# Changes to an antibody Fv against ADP-ribosylation factor-like protein 14

Target, ADP-ribosylation factor-like protein 14: MGSLGSKNPQTKQAQVLLLGLDSAGKSTLLYKLKLAKDITTIPTIGFNVEMIELERNLSLTVWDVGGQEKMRTVWGCYCENTDGLVYVVDSTDKQRLEESQRQFEHILKNEHIKNVPVVLLANKQDMPGALTAEDITRMFKVKKLCSDRNWYVQPCCALTGEGLAQGFRKLTGFVKSHMKSRGDTLAFFKQN

Starting Fv, numbered sequentially along each chain: VH: QVQLQQSGAELARPGASVKLSCKASGYTFTSYDISWVKQRTGQGLEWIGENDPKHRLTYHNEKFRGKATLTADKSSSTAYVQLSSLTSEDSAVYFCARFGDFPYNGYWGQGTLVTVSA VL: DVLMTQTPLSLPVSLGDQASISCRSSQSVVSFLLNNLLEWYLQKPGQSPKLLIYKVSKRASGVPDRFSGSGSGTDFTLKISRVEAEDLGVYYCFQTNLLTSTFGGGTKLEIK

Here is the predicted structure of the unmutated complex.
């Protein structure tokens, strides 16, 4: 995976990996991010790539990789050149939360995810019995596993869109800081 | 319950710097960002920027980059804006605010008047 | 950067009138993120702004149902069905994107 800024060497697109178990709400979230309409998605089994232009010199490319058990074995293949990780959690599915935590911990072991900022989306907060963001933080050991990076646990409801803007605003700030610390963002954030 | 208490009025000379404070209470300070807003007398509101006290990150209005520096002190639950190289254009009321999306909240400090005069 | 244009700049009314205030964003908003982070504030003289509407159309706690917000894309509207004396002041729209936030220029609601 190479740089996307070859036509304009002052522009580099940030790469965001969107992961989570199947039915956690990733496809709904991606749809909400585009809003538009004519974008064809390949839900759950395939890959969805969306370009979100935030400002003249900053774009996010979101890789939505399927969350079914077979697809999790290839999550590592998409980690190279990742600038930010969004991990979606179903806050109501207690039976699968332990499985989701194991997958989260596993992906964080990937060498390409080292120091990569993380936003956990604690989805389905509109449902009765949903675990709080604090509960998810504790259960997923986020303070320990993410001690080397910026992280945030955002309560949200992807179906209604609530919390998504705040979560992605936090992610964007983290990605900018992360790329700046590597020297990559100097080309992104210089004035024209 | 949630409160943002701002420091008192400042009188400064051109070229000086001032540092304004905003003490937060009634919530976990590091869980929310603090924004700063400028309002000149008889004029509208201008968003200066937003500071994340947990991660020490700042989102800037480019108009104020270099003029306003946003920081926070976690141990005292206090956010700061430092205004440098003051001119008469910096005379204004400065508010701190905690904006939110989900769960919703929107809290403002009472404002701090800064007057820059020779 | 997003520019927010409010109209009118001044809105003289009689008590009991309906009032309508417009806010237009300079960016074509195709993302739900911009629509979800549009707010309306009221600032009374000598006071801090107070939130009225968030996420385009949702009333903040304690805000009377005579206030309503609507809109999509680049165009947003605040309506007051029956203006009361406590509604007088300056109204601001406020939009946040993923990197910046922007206030509109304000609309002064005042007695004729």
């Amino acid at each position: 995976m190479g740089s996307l800024g070859s036509k304009n060497p002052q522009t580099k697109q940030a790469q965001v990996l969107l992961l989570g178990l199947d039915s956690a709400g990733k496809s709904t979230l991606l749809y909400k991010l585009k809003l538009a309409k004519d974008i064809t998605t390949i839900p759950t089994i395939g890959f969805n790539v969306e370009m979100i232009e935030l400002e003249r010199n900053l774009s996010l490319t979101v890789w939505d990789v399927g969350g079914q058990e077979k697809m999790r074995t290839v999550w590592g293949c998409y980690c190279e050149n990742t600038d930010g990780l969004v991990y979606v959690v179903d806050s109501t599915d207690k039976q699968r939360l332990e499985e989701s935590q194991r997958q989260f911990e596993h992906i964080l072991k990937n060498e390409h995810i080292k120091n990569v900022p993380v936003v956990l989306l604690a989805n389905k907060q509109d449902m009765p019995g949903a675990l709080t963001a604090e509960d998810i933080t504790r259960m997923f050991k986020v303070k320990k596993l993410c001690s080397d990076r910026n992280w945030y646990v955002q309560p949200c409801c992807a179906l209604t869109g609530e919390g998504l803007a705040q979560g992605f605003r936090k992610l964007t700030g983290f990605v900018k800081s992360h790329m700046k610390s590597r020297g990559d963002t100097l080309a992104f954030f210089k004035q024209n | 319950q949630v409160q943002l208490q701002q420091s008192g009025a400042e009188l400064a000379r051109p070229g000086a710097s001032v540092k304004l404070s905003c003490k937060a209470s009634g919530y976990t300070f590091t869980s929310y960002d603090i924004s700063w807003v400028k309002q000149r007398t008889g004029q509208g509101l201008e968003w200066i920027g937003e500071n994340d006290p947990k991660h020490r990150l700042t989102y800037h209005n480019e108009k104020f980059r270099g003029k306003a520096t946003l920081t926070a002190d976690k141990s005292s639950s206090t956010a700061y804006v430092q205004l440098s190289s003051l001119t008469s254009e910096d005379s204004a009321v400065y508010f701190c605010a905690r904006f939110g999306d989900f769960p919703y909240n929107g809290y403002w400090g009472q404002g701090t008047l800064v007057t820059v005069s020779a | 950067d997003v520019l927010m244009t409010q109209t009118p700049l001044s809105l003289p009314v009689s008590l009991g009138d309906q009032a309508s205030i417009s806010c237009r964003s300079s960016q074509s908003v195709v993302s739900f993120l911009l629509n979800n982070l549009l707010e309306w504030y009221l600032q009374k003289p000598g006071q801090s702004p107070k939130l009225l509407i968030y996420k385009v159309s949702k009333r903040a706690s304690g805000v009377p149902d005579r206030f309503s917000g609507s809109g999509s894309g680049t165009d947003f509207t605040l309506k007051i069905s029956r203006v009361e004396a406590e509604d007088l002041g300056v109204y601001y729209c406020f939009q946040t994107n993923l990197l910046t936030s922007t206030f509109g220029g304000g609309t002064k609601l005042e007695i004729k």

All structures and effects on binding below are computed, not measured, and may be mistaken.

## 1. VL N35→I

With VL N35→I in CDR-L1, predicted affinity stays about the same, and the starting design remains the baseline. Neither asparagine nor isoleucine holds a steady contact with the target, so the added hydrophobic surface probably has little to bury against. Elsewhere, the VH S31 backbone gains a hydrogen bond to target Y152 and VL L33 reaches target F168, while VL L98 leaves target L54.

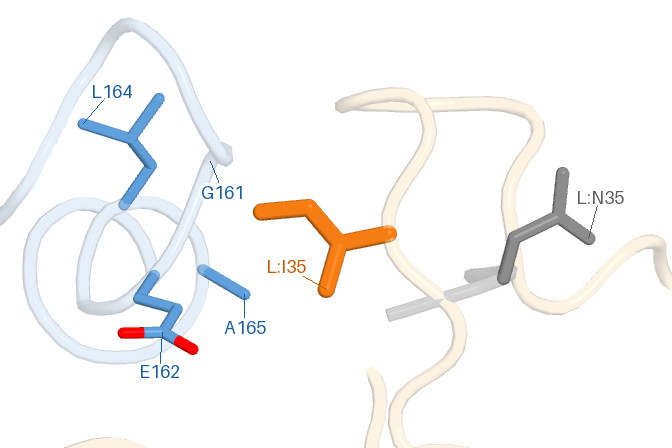
VL N35→I, with the old side chain in gray, the new one in orange, and target G161, E162, L164 and A165 in blue. Throughout, dashed lines are the polar contacts of just the one model drawn; the discussion ignores those that don't recur across predictions.

## 2. VL L33→F

VL L33→F, also in CDR-L1, leaves computed binding level and is not kept. Leucine rests against target L33, L164 and A165. Phenylalanine retains the first two and trades A165 for target K32 and F168. This mostly hydrophobic patch seems to accommodate a ring without rewarding the extra size.

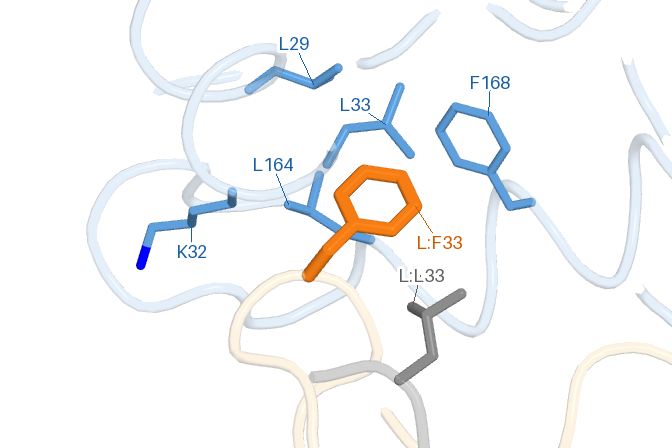
VL L33→F among target K32, L33, L164 and F168, with the old binder overlaid on the new pose.

## 3. VL T100→E

By the model, the candidate with VL T100→E in CDR-L3 is about as likely to bind as the baseline, which stays. The threonine's backbone hydrogen-bonds to target R169, whereas glutamate only grazes that residue. An acid near an arginine could form a salt bridge, but none appears, perhaps because VH E50 already pairs with target R169.

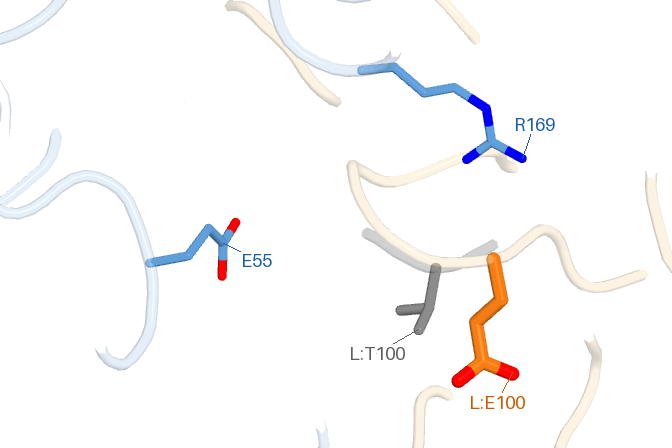
VL T100→E beside target E55 and R169.

## 4. VL L37→I

VL L37→I in CDR-L1 makes no clear difference to predicted affinity and is set aside. Both isomers sit against target A165, which suggests that either branching pattern can cover its small methyl group. New contacts from VL L33 to target F168 and from VL L98 to target T172 bring no evident benefit.

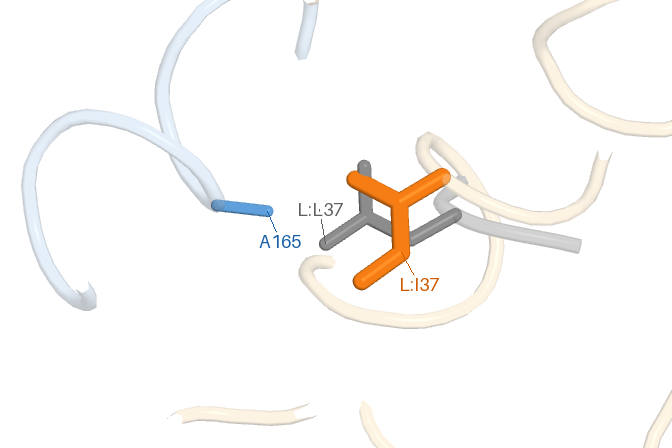
VL L37→I next to target A165.

## 5. VL L99→I

Computed binding holds steady with VL L99→I in CDR-L3, so the baseline keeps leucine. That leucine lies against target E55, L58 and T172, while isoleucine only brushes target R169 and T172. Since the closer packing can be lost at no clear cost, it probably contributes little.

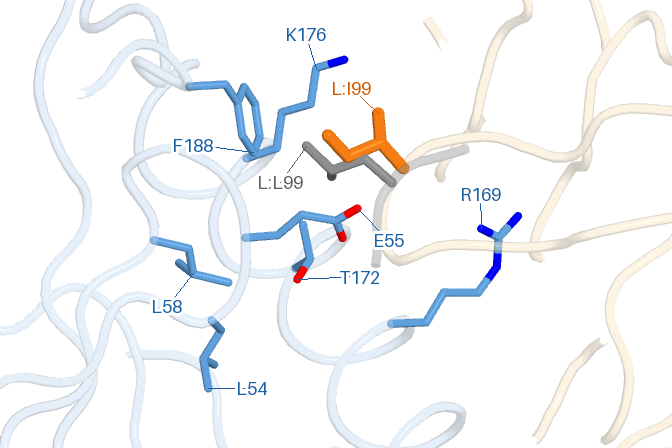
VL L99→I with target E55, L58, R169 and T172 nearby.

## 6. VH Y59→F

VH Y59→F in CDR-H2 gives much the same predicted affinity and is not carried forward. Removing the hydroxyl removes a hydrogen bond to the backbone of target R169, but the ring still covers target R169 and G173. VL L98 also picks up target E55. The hydrogen bond may be worth little on balance, as is common when water can satisfy the same groups.

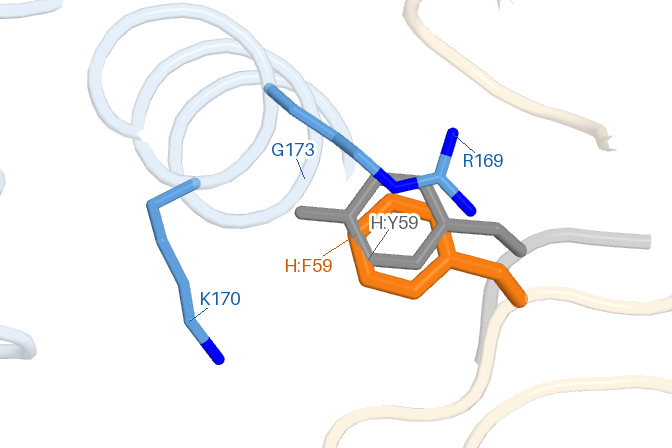
VH Y59→F against target R169, K170 and G173.

## 7. VL T100→G

With VL T100→G, computed binding goes down, and threonine stays in the baseline. The backbone hydrogen bond to target R169 gives way to a faint contact. That loss alone is an unlikely explanation, because glutamate loses the same bond without a penalty. More plausibly, glycine loosens CDR-L3: with no side chain, it allows many more backbone conformations.

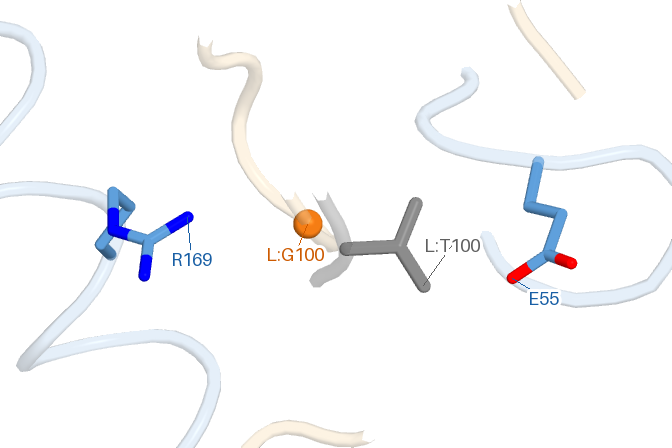
VL T100→G near target E55 and R169.

## 8. VH H55→N

VH H55→N in CDR-H2 raises predicted affinity, and this candidate becomes the baseline. Like histidine, asparagine nestles against target N150 and F174 and hydrogen-bonds to the backbone of target W151. The gains lie nearby: VH K54 now bonds to that same residue's backbone, and the VH S31 backbone bonds to target Y152.

The smaller amide may let the VH loops settle more closely along this target strand. The VH S31 bond also appears in candidate 1 without benefit, so it is unlikely to be the whole reason.

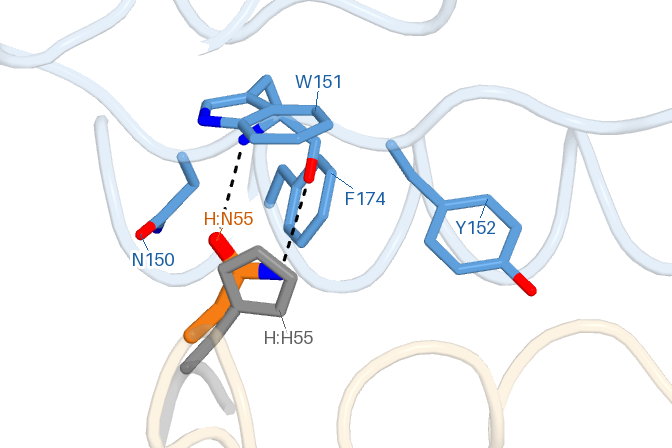
VH H55→N alongside target N150, W151, Y152 and F174.

## 9. VH Y59→E

Against the new baseline, VH Y59→E is neither more nor less likely to bind, by the model, and is dropped. Tyrosine's packing with target R169 and G173 and its hydrogen bond are replaced by a salt bridge to target K176. VH L57 also meets target S177, and VL L98 meets target E55. The gains and losses may roughly cancel, making this a position that accepts either a ring or an acid.

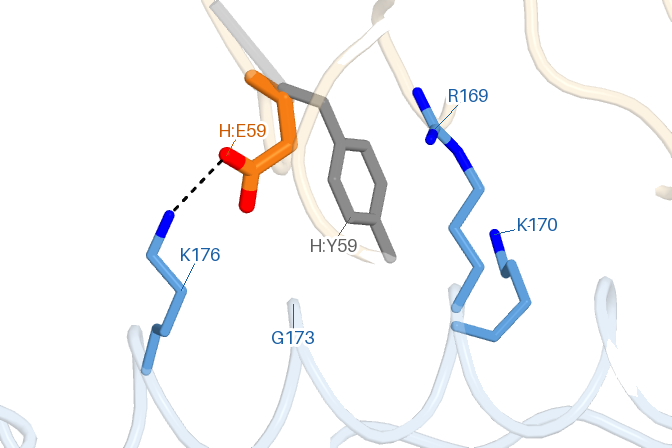
VH Y59→E with target R169, K170, G173 and K176.

## 10. VL F32→L

Predicted affinity is essentially unmoved by VL F32→L in CDR-L1, and the baseline stands. In the current baseline, phenylalanine leans on target L33 and A36. Leucine makes only glancing contact with target K32, and VL L98 loses target L54. The aromatic packing here therefore looks dispensable.

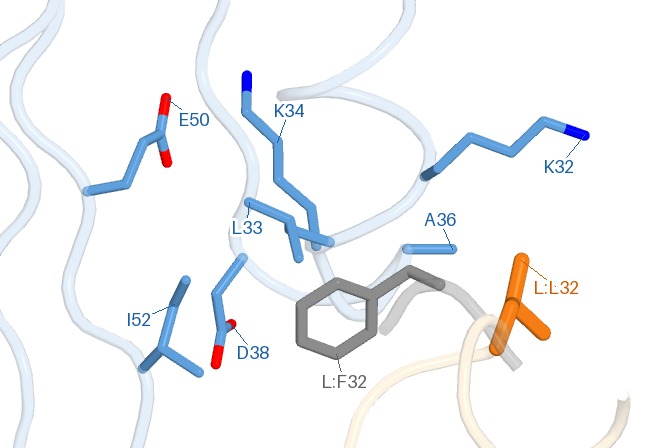
VL F32→L facing target K32, L33, K34 and A36.

## 11. VH F102→Y and VL N35→T

Combining VH F102→Y in CDR-H3 with VL N35→T in CDR-L1 gives far lower predicted affinity, and neither change is kept. Phenylalanine fits against target Q125, P155 and E162, but tyrosine has no lasting contact with the target. VL N35 only skims target T160, G161 and E162, while threonine hydrogen-bonds to the backbone of target G161. The VH S31 bond to target Y152 disappears.

A likely reading is that the site holding the ring cannot fit or satisfy an added hydroxyl, so CDR-H3 loses its anchor. Because the changes come together, however, the threonine cannot be cleared of blame.

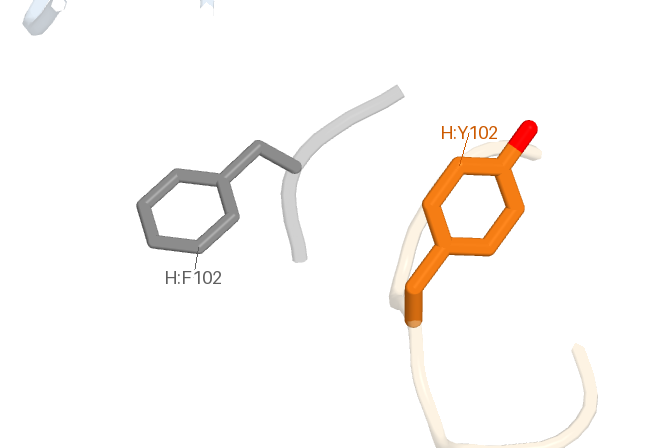
VH F102→Y, with the old binder overlaid on the new pose and no target residue close enough to draw.

## 12. VL L33→I

VL L33→I leaves computed binding about where it is and is not adopted. In this baseline, leucine only lightly touches target L164, A165 and F168. Isoleucine sits more firmly against them and against target L33, but VL F32 loses its own contact with target L33. The neighbors may simply be redistributing the same hydrophobic surface, consistent with leucine, isoleucine and phenylalanine all faring alike.

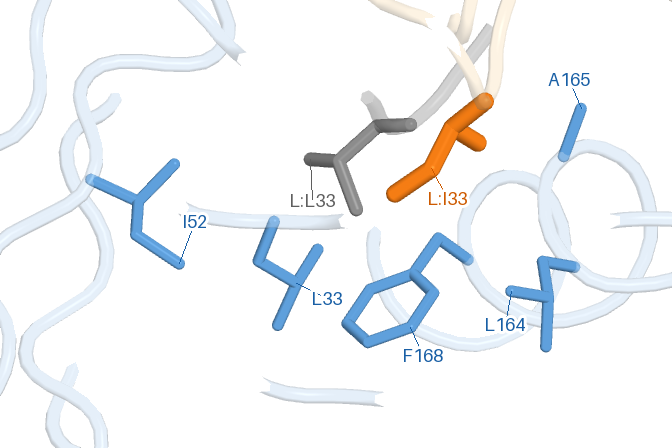
VL L33→I amid target L33, I52, L164, A165 and F168.

## 13. VH D101→Y and VL T96→Q

The candidate with VH D101→Y in CDR-H3 and VL T96→Q in CDR-L3 is less likely to bind, by the model, so both changes are discarded. Aspartate scarcely reaches target Q166, whereas tyrosine rests on it and hydrogen-bonds to target Y152. Glutamine retains only a trace of threonine's packing against target R169. Elsewhere, VL L37 gains target Q166 and VL L98 gains target E55, while VL F32 loses target L33.

The added contacts do not explain the decline. A poorer fit around target R169 or the loss of the CDR-H3 charge could contribute, but neither change is tested alone.

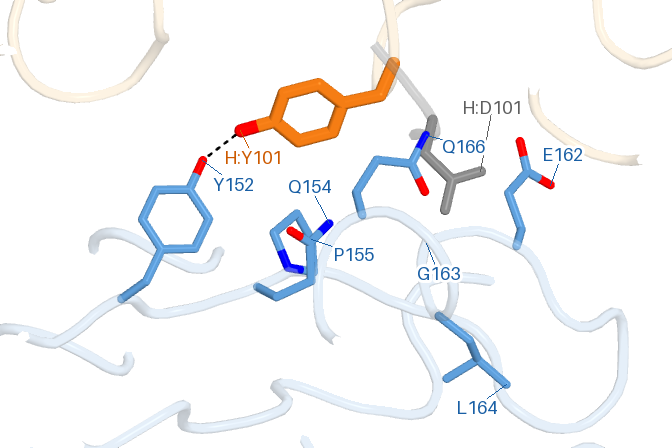
VH D101→Y near target Y152, Q154, G163 and Q166.

## 14. VH K54→Q and VL F32→I

With VH K54→Q in CDR-H2 and VL F32→I in CDR-L1, computed binding goes up, and both enter the baseline. Glutamine preserves lysine's packing against target W151 and its hydrogen bond to that residue's backbone. Isoleucine shifts the CDR-L1 contact from target L33 and A36 to target K32 and L35, and VL L98 gains target E55.

A neutral amide may be easier to place than a positive charge on a surface that includes target R149 and K170. Isoleucine, branched close to its backbone, may also fit where leucine makes little contact. The credit cannot be divided between them.

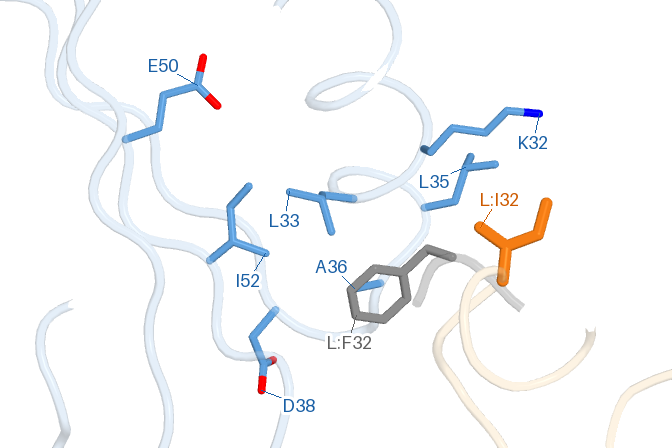
VL F32→I beside target K32, L33, L35 and A36.

## 15. VH G100→L and VL K55→R

Pairing VH G100→L in CDR-H3 with VL K55→R in CDR-L2 yields no clear shift in predicted affinity, and the baseline is retained. Glycine has marginal contact with target Q166, while leucine extends to lie against target R169. Arginine repeats what lysine does, hydrogen-bonding to the backbone of target T160 and meeting target E162 through packing and a salt bridge. Either base appears to serve and the added bulk seems to offer little, although opposing effects could be hidden.

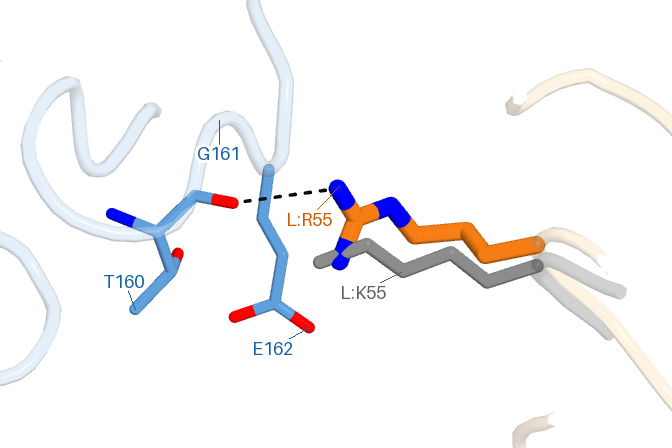
VL K55→R next to target T160, G161 and E162.

## The resulting design

The best design overall carries VH H55→N, VH K54→Q and VL F32→I, and its predicted affinity is far higher than that of the start. Its interface is modelled with confidence.

Final Fv: VH: QVQLQQSGAELARPGASVKLSCKASGYTFTSYDISWVKQRTGQGLEWIGENDPQNRLTYHNEKFRGKATLTADKSSSTAYVQLSSLTSEDSAVYFCARFGDFPYNGYWGQGTLVTVSA VL: DVLMTQTPLSLPVSLGDQASISCRSSQSVVSILLNNLLEWYLQKPGQSPKLLIYKVSKRASGVPDRFSGSGSGTDFTLKISRVEAEDLGVYYCFQTNLLTSTFGGGTKLEIK

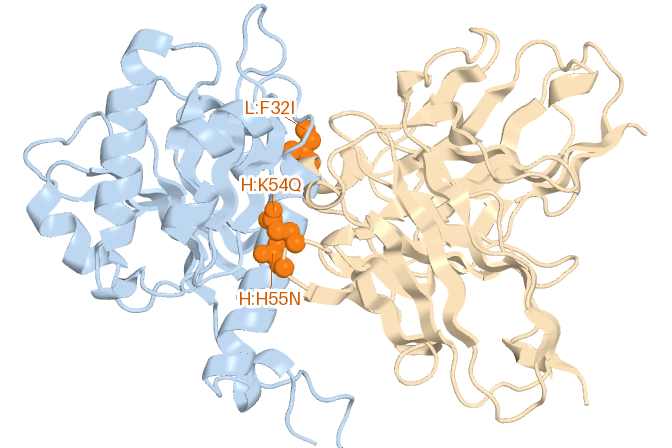
The whole final complex, with the target in pale blue, the binder in pale orange and the side chains that differ from the start as orange spheres.

## What this target wants from a binder

The predictions favor a binder that matches the target's charges. VH D33 and D52 pair with target K170, VH E50 with target R169, and a base at VL 55 with target E162. The CDR-L3 backbone at VL N97 and T100 also hydrogen-bonds to target R169. Those VH acids are never varied, so their importance is inferred from contacts alone.

Along the target strand at W151 and Y152, the model prefers neutral side chains that can hydrogen-bond to backbone: asparagine at VH 55 and, less certainly, glutamine at VH 54. Phenylalanine at VH 102 appears to anchor CDR-H3 against target Q125, P155, C156, E162 and G163. CDR-L1 supplies hydrophobic cover, with VL I32 against target K32 and L35, and VL L33 and L37 over the patch around target A165. VL 33, 37 and 99 tolerate the hydrophobic swaps tried, and VH 59 accepts a ring or an acid.

The predictions argue against glycine at VL 100, against VH Y101 combined with VL Q96, and most strongly against VH Y102 combined with VL T35. Extra bulk and extra contacts do not reliably raise computed binding. The favored design keeps its salt bridges and its CDR-H3 phenylalanine, and adjusts the size and charge of side chains already at the interface.